Engineer: The target is a bacterial lactoylglutathione lyase-like lyase.

Target sequence: MQILKVLIRVYVSPAELDDAIAFYENLFAEKCWLWFEYSETGLELAAVGSILLIAGSAETLYPLKNTQATFLVDSLHDFREILTQQGAVILAELKPVTTGINMRALHPDGTIIEYIEFP

Starting minibinder: RRSEERRARRKMLLQEFLFFFRAVKNLPPEEAEEELYDFFDELVEEYDADEDEREMLESSKENIIAFLR

The two are predicted to dock like this:
């Protein structure tokens, strides 16, 4: 059971995404390493260094903005179990999602983290 | 137009590479890493990847290999 990477969430409009990718590529001196669409929710995601760019309409992004980070993990099942044992609360899904490849947890200190099983 | 086609191609290449990683991640780390290097070369050659596309795949490879360790 391992946290593979911690990503800082940055929210942009769809029109801003390409410029934001370029900005962070220059800042990190690294090219984008992950990029895909989350078509069920109208979101597009791209990663540069430790930044996770999340592009969507203001309405789609609004309920996501209280999530402070994304942890990429090797096993969502294992983390669900250990988080619950440590007093975290697994939050209800905001919208129906395909598969159980992600979840959000409210940590005992009040932090909300998204956990994504990667790959 | 062409910018949309380039954008879609970049996404497709990164997704192909990630999908391949998913297929090999359960191999011993040394074997998984070797398969990723080989697949990187295959993607670059098969799609005639330009310099930007190669740099993106390289960044993806480096991040993914770090996860194996």
């Amino acid at each position: 059971m391992q946290i593979l990477k911690v990503l800082i969430r940055v929210y942009v409009s769809p029109a801003e995404l390409d410029d934001a990718i370029a900005f962070y590529e220059n800042l990190f001196a690294e090219k984008c390493w992950l990029w895909f669409e989350y078509s069920e929710t109208g979101l597009e995601l791209a990663a540069v260094g430790s930044i996770l760019l999340i592009a969507g309409s203001a309405e789609t992004l609004y309920p996501l903005k209280n999530t402070q980070a994304t942890f990429l993990v090797d096993s969502l099942h294992d983390f669900r179990e250990i988080l619950t044992q440590q007093g975290a609360v697994i939050l209800a899904e905001l919208k129906p999602v395909t598969t159980g490849i992600n979840m959000r947890a409210l940590h005992p200190d009040g932090t909300i983290i998204e956990y994504i099983e990667f790959p | 137009r062409r910018s949309e086609e380039r954008r879609a191609r970049r996404k497709m290449l990164l997704q192909e590479f990630l999908f391949f990683f998913r297929a090999v991640k359960n191999l011993p780390p040394e074997e998984a890493e070797e398969e990723l290097y080989d697949f990187f070369d295959e993607l670059v050659e098969e799609y005639d990847a330009d310099e930007d596309e190669r740099e993106m795949l390289e960044s993806s490879k480096e991040n993914i290999i770090a996860f194996l360790r």

Analyst: Every structure and binding effect here, however believable, is computed rather than measured.

Engineer: The first variant changes glutamate 55 to methionine and phenylalanine 67 to tyrosine, in binder helix 3. Glu55 touches target Lys31, and Phe67 covers target Leu4, Lys5, Trp33 and Phe118. What happens?

Analyst: The pair is predicted to be harmful. Met55 still meets Lys31, while Tyr67 trades Lys5 and Trp33 for target Pro119. A hydroxyl may suit this largely nonpolar patch poorly, but either change could be responsible.

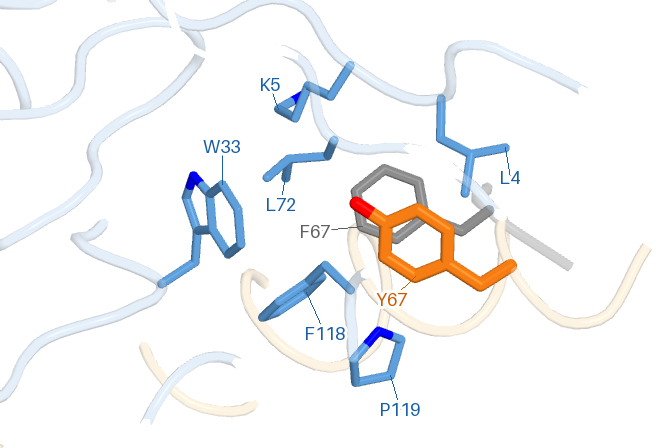
Phenylalanine 67 to tyrosine near target Leu4, Trp33 and Phe118, with the old side chain gray, the new orange and target residues blue. Throughout, dashed lines are the polar contacts of just the one model drawn; the text goes by what most predictions agree on, which may be fewer bonds.

Engineer: And serine 59 to alanine? This helix 3 serine touches target Lys31 and hydrogen-bonds to its backbone.

Analyst: It is predicted to be harmless, though no improvement, so the start remains the incumbent. Alanine rests against target Glu30 and Lys31, suggesting the bond is dispensable.

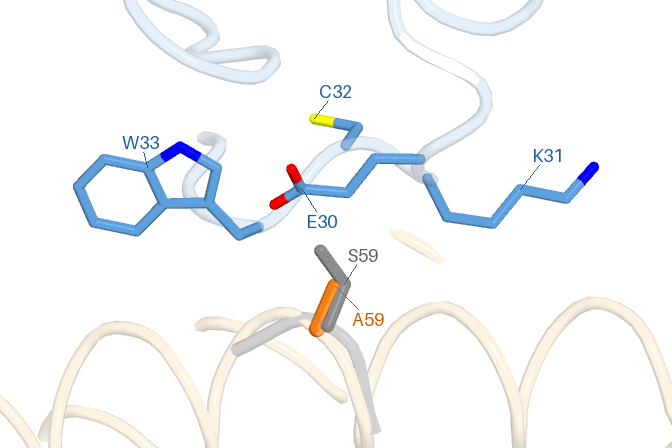
Serine 59 to alanine beside target Glu30 and Lys31.

Engineer: What about leucine 14 to arginine, where helix 1 meets target Trp33 and Leu34?

Analyst: That is predicted to be severely harmful. No reliable bound arrangement emerges, probably because this hydrophobic strand cannot accommodate a buried charge.

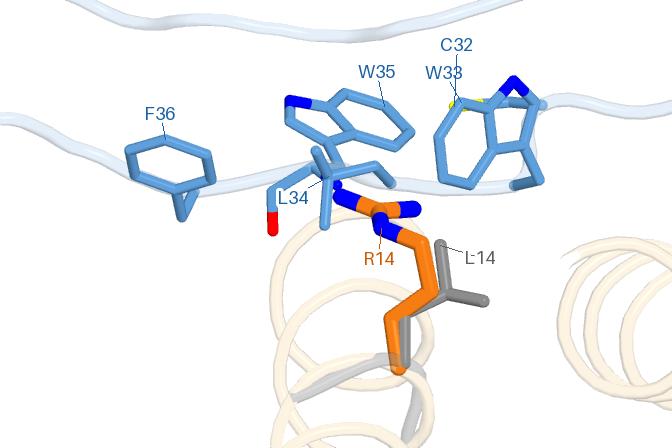
Leucine 14 to arginine, laid onto the earlier pose, by target Trp33 and Leu34.

Engineer: Suppose we change leucine 14 to valine and phenylalanine 67 to aspartate? Both originals touch target Trp33.

Analyst: Together they are predicted to be very harmful. Val14 reaches only target Leu34, and Asp67 exchanges its packing for a salt bridge to target Lys5. Uncovering Trp33 may be the cost, though the changes' effects cannot be separated.

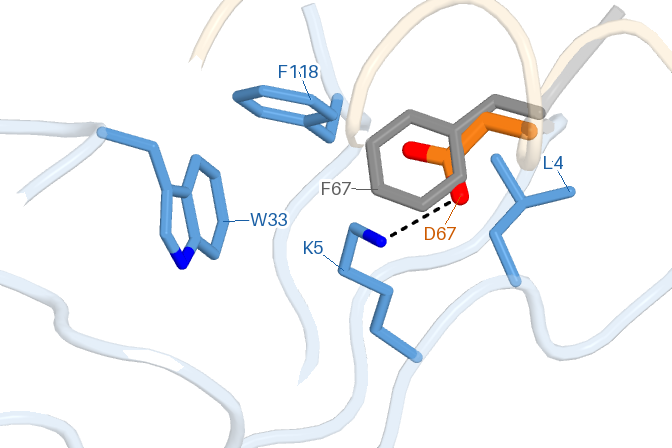
Phenylalanine 67 to aspartate among target Leu4, Lys5, Trp33 and Phe118.

Engineer: In helix 1, Phe21 leans on target Pro119. How does phenylalanine 21 to leucine fare?

Analyst: It is predicted to be harmful. Leucine still touches Pro119, but binder Phe67 loses target Trp33, so the larger ring may help seat the binder.

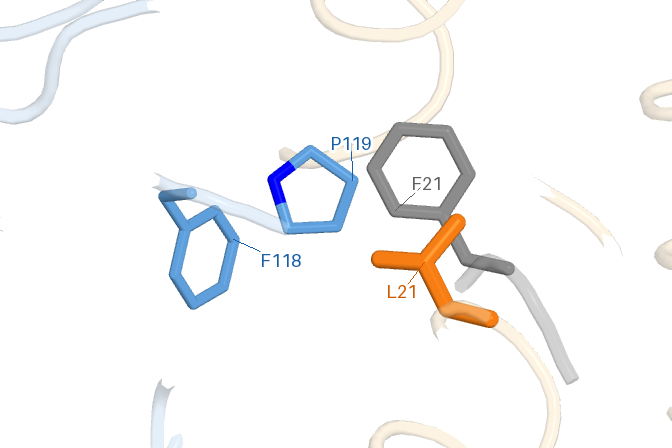
Phenylalanine 21 to leucine near target Phe118 and Pro119.

Engineer: Next, leucine 14 to lysine with leucine 18 to glutamate? In helix 1, Leu14 contacts target Trp33 and Leu34, and Leu18 target Phe118.

Analyst: This combination is predicted to be severely harmful, leaving no dependable placement for the binder. Charges facing a greasy surface are the likely trouble, although Glu18's share is unknown.

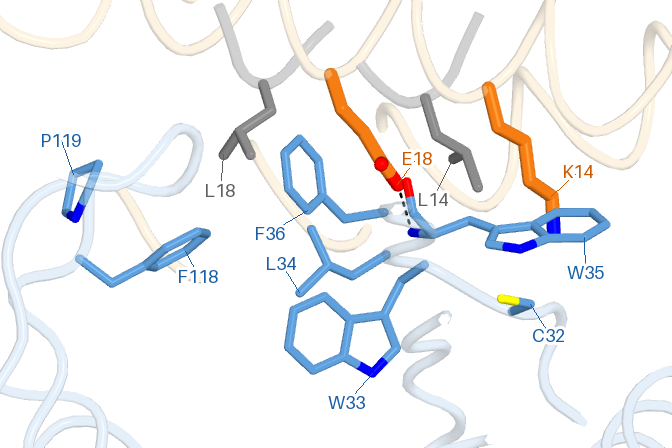
Leucine 14 to lysine and leucine 18 to glutamate near target Trp33, Leu34 and Phe118.

Engineer: And leucine 18 to phenylalanine alone, at that contact with target Phe118?

Analyst: Harmless, by prediction, and not adopted. The ring additionally reaches target Leu34, Phe36 and Thr99. There seems to be room for a larger hydrophobic group, but the extra contacts bring no clear gain.

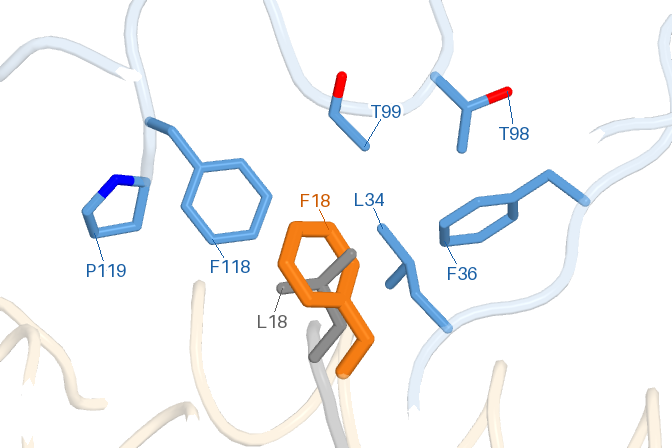
Leucine 18 to phenylalanine among target Leu34, Phe36, Thr99 and Phe118.

Engineer: What of serine 60 to leucine plus asparagine 63 to tryptophan, in helix 3? Both touch target Trp33; Ser60 hydrogen-bonds to its backbone, and Asn63 to target Lys5.

Analyst: The variant is predicted to be harmful. Both bonds vanish, Leu60 only grazes the target, and Trp63 lies against target Lys5 and Phe118. Small polar groups may fit this strand edge better, though neither change is isolated.

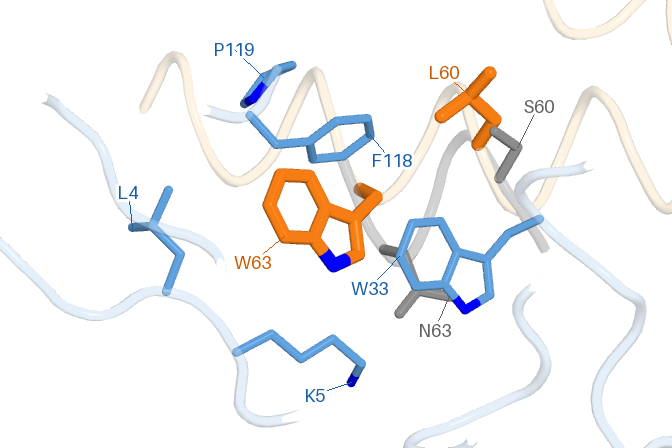
Serine 60 to leucine and asparagine 63 to tryptophan near target Lys5, Trp33 and Phe118.

Engineer: How about lysine 11 to tyrosine with phenylalanine 67 to proline? Lys11, in helix 1, touches target Trp35 and forms salt bridges with target Glu37 and Glu44; Phe67 covers the patch around target Trp33.

Analyst: They are predicted to be harmful together. Tyr11 lies along target Trp35, Phe36 and Glu37 without the bridges, and Pro67 retains only target Leu4 and Lys5. Lost charge pairing, reduced packing or proline's strain on a helix could each contribute.

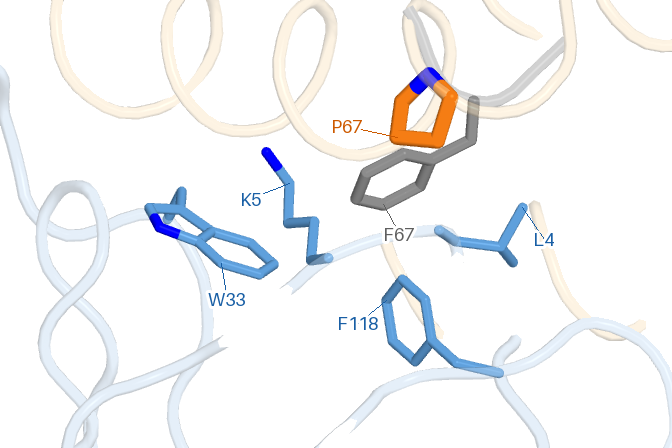
Phenylalanine 67 to proline near target Leu4, Lys5, Trp33 and Phe118.

Engineer: Asp52 in helix 3 makes a salt bridge with target Lys31. What does aspartate 52 to glutamate do?

Analyst: It is predicted to be harmless, and the incumbent stays. Glu52 loses the bridge and approaches the like-charged target Glu25, so that bridge probably matters little.

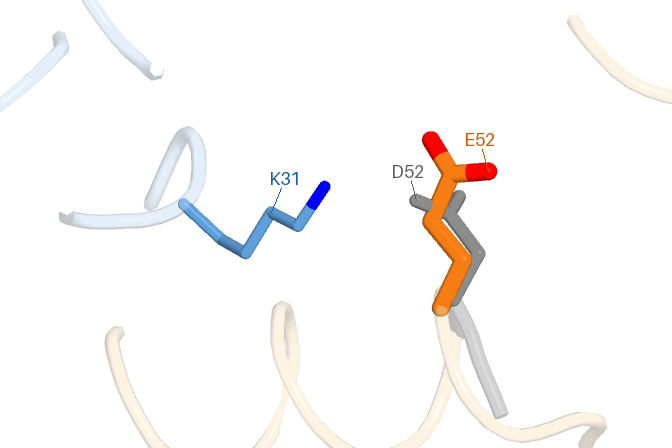
Aspartate 52 to glutamate beside target Lys31.

Engineer: And phenylalanine 67 to methionine, against target Leu4, Lys5, Trp33 and Phe118?

Analyst: This change is predicted to be helpful, and the variant becomes the incumbent. Methionine touches the same residues, so contacts alone don't explain the gain. Its flexible nonpolar chain may fit more comfortably.

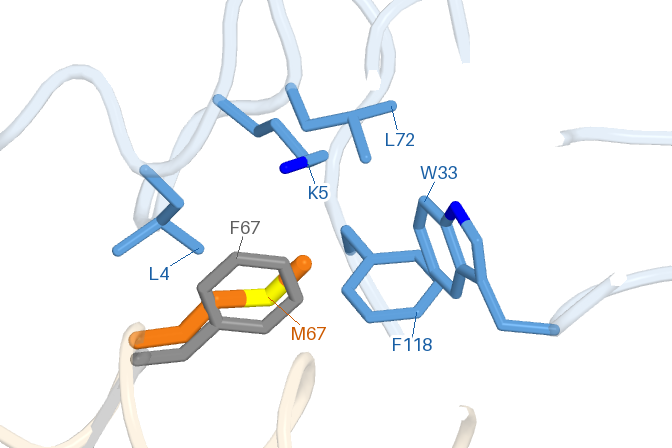
Phenylalanine 67 to methionine among target Leu4, Lys5, Trp33 and Phe118.

Engineer: With Met67 in place, what about aspartate 52 to glutamine, at the bridge to target Lys31?

Analyst: The prediction is harmless, and Asp52 stays. Glutamine merely brushes Lys31, again suggesting the charge is optional.

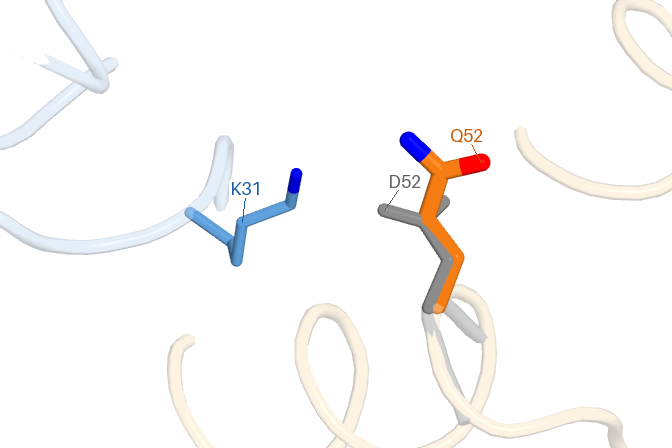
Aspartate 52 to glutamine beside target Lys31.

Engineer: Now arginine 7 to tryptophan? In helix 1, Arg7 lies against target Asp18 and Trp35, with salt bridges to target Asp18 and Glu44.

Analyst: It is predicted to be very harmful. Trp7 hydrogen-bonds to Asp18 and touches target Ile21, but the bridges and Trp35 contact disappear. A neutral ring presumably cannot complement this acidic site.

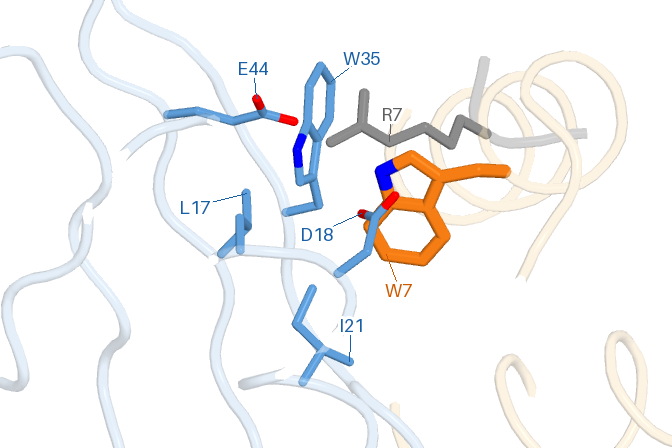
Arginine 7 to tryptophan near target Asp18, Ile21, Trp35 and Glu44.

Engineer: What about arginine 2 to leucine, in a loop, with isoleucine 64 to alanine, in helix 3? Neither original touches the target consistently.

Analyst: The pair is predicted to be helpful, and both join the incumbent. Leu2 skims target Asp18 and Trp35, Ala64 makes no lasting contact, and binder Gln15 loses its hydrogen bond to the Trp35 backbone. These contacts don't explain the gain, and neither change can take sole credit.

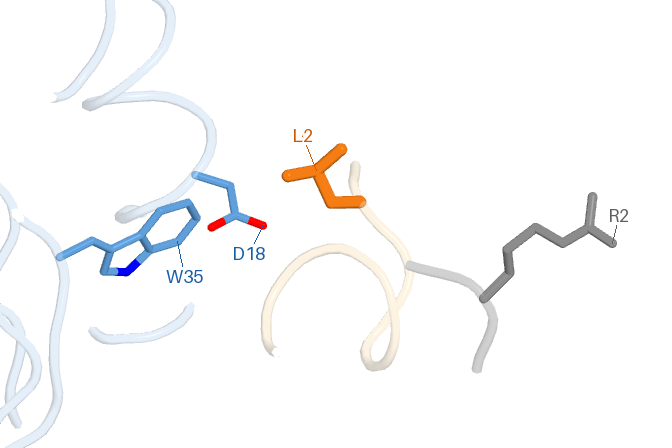
Arginine 2 to leucine near target Asp18 and Trp35, with the old binder laid onto the new pose.

Engineer: In this incumbent, Arg22 of helix 1 touches target Pro119 and hydrogen-bonds to its backbone. How does arginine 22 to valine do?

Analyst: That is predicted to be harmful. Valine keeps the contact without the bond, which binder Lys25 now makes instead. The target's chain end may favor a long, positive donor at position 22.

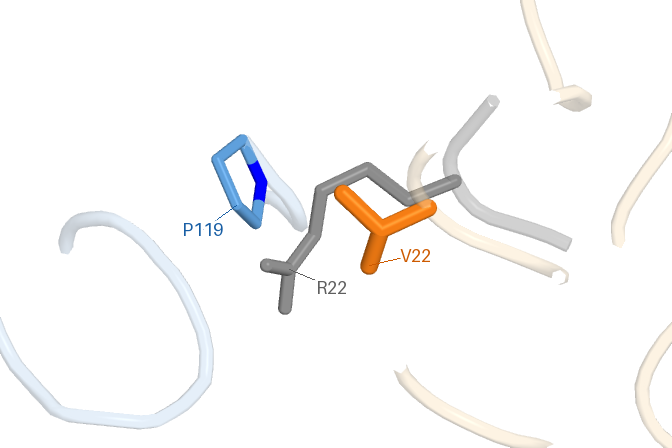
Arginine 22 to valine beside target Pro119.

Engineer: And phenylalanine 40 to tyrosine, a helix 2 position without stable target contact?

Analyst: It is predicted to be harmless and isn't kept. Tyrosine also stays off the interface, which probably explains the indifference.

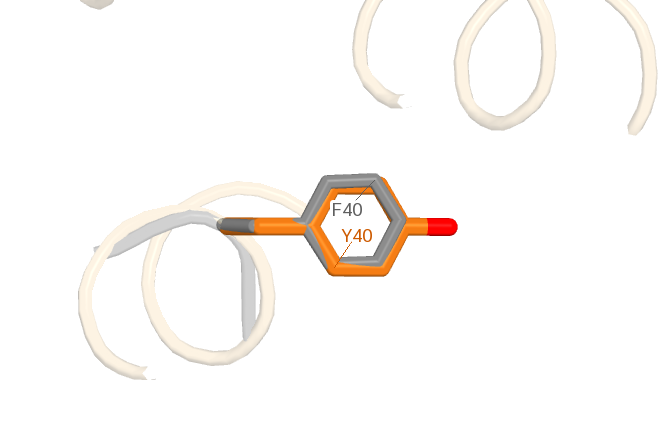
Phenylalanine 40 to tyrosine, with no target residue near enough to draw.

Engineer: Gln15 in helix 1 rests on target Phe36. What follows from glutamine 15 to arginine?

Analyst: This too is predicted to be harmless, leaving the incumbent in place. Arg15 finds no consistent partner, so the Phe36 contact seems expendable.

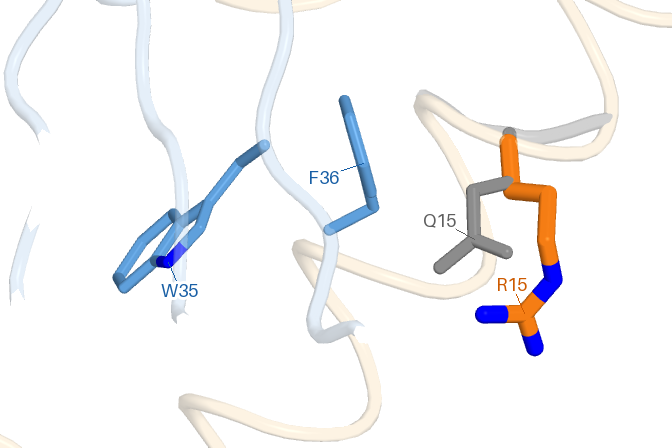
Glutamine 15 to arginine near target Trp35 and Phe36.

Engineer: What about arginine 7 to leucine, where arginine engages target Asp18, Trp35 and Glu44?

Analyst: Severely harmful, the prediction says. Leucine touches only Asp18 and, like tryptophan, forms no salt bridges, which points to a need for positive charge.

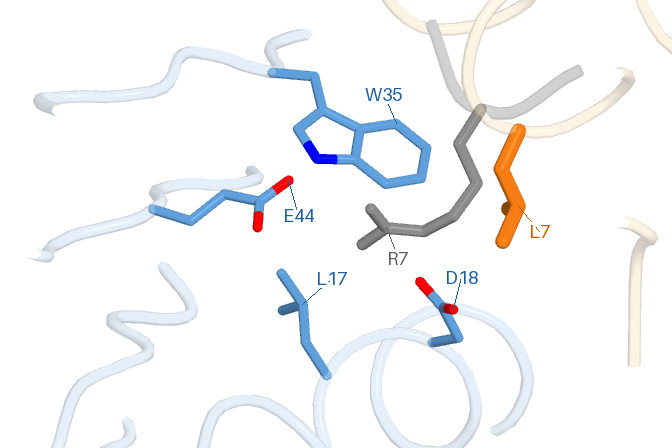
Arginine 7 to leucine near target Asp18, Trp35 and Glu44.

Engineer: And arginine 22 to tryptophan, at the hydrogen bond to target Pro119?

Analyst: It is predicted to be very harmful. Trp22 shifts to target Phe118, and binder Leu18 also loses Pro119. As with valine, the bond is gone, and the ring's bulk may add to the cost.

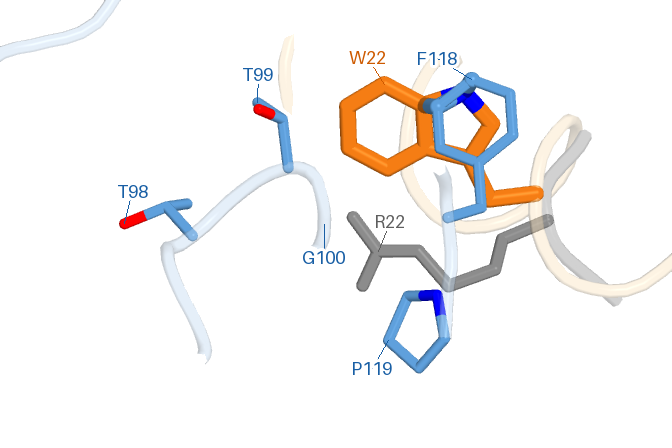
Arginine 22 to tryptophan near target Phe118 and Pro119.

Engineer: Which design is best overall?

Analyst: The incumbent carrying arginine 2 to leucine, isoleucine 64 to alanine and phenylalanine 67 to methionine. It is predicted to be far better than the start, with a confidently modelled interface.

Final sequence: RLSEERRARRKMLLQEFLFFFRAVKNLPPEEAEEELYDFFDELVEEYDADEDEREMLESSKENAIAMLR

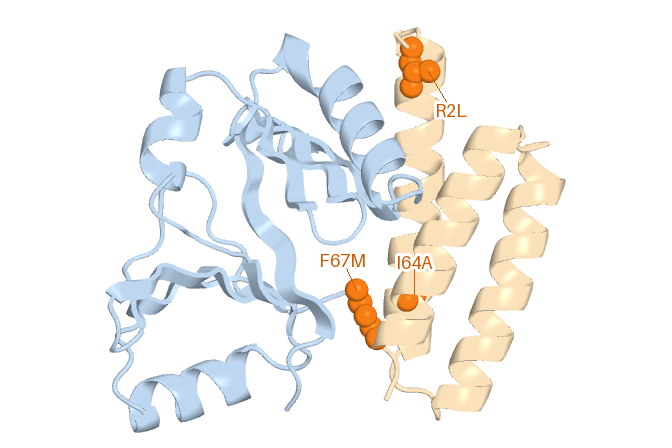
The final complex, with the target pale blue, the binder pale orange and side chains differing from the start as orange spheres.

Engineer: So what does this target want from a binder?

Analyst: The predictions favor a nonpolar center flanked by positive charge. Binder Leu14 covers target Trp33 and Leu34. Around target Phe118, they favor leucine or phenylalanine at binder position 18, phenylalanine over leucine at 21, and methionine over phenylalanine at 67. On the flanks, binder Arg7 pairs with target Asp18 and Glu44, and binder Arg22 bonds to target Pro119.

Binder Lys11 and the small polar Ser60 and Asn63 also look worth keeping, though that evidence comes from paired changes, as does the support for Leu2 and Ala64. Binder positions 15, 40, 52 and 59 tolerate the substitutions tried. The predictions argue against positive charge at 14, hydrophobic replacements at 7 or 22 and, less certainly, tyrosine, aspartate or proline at 67.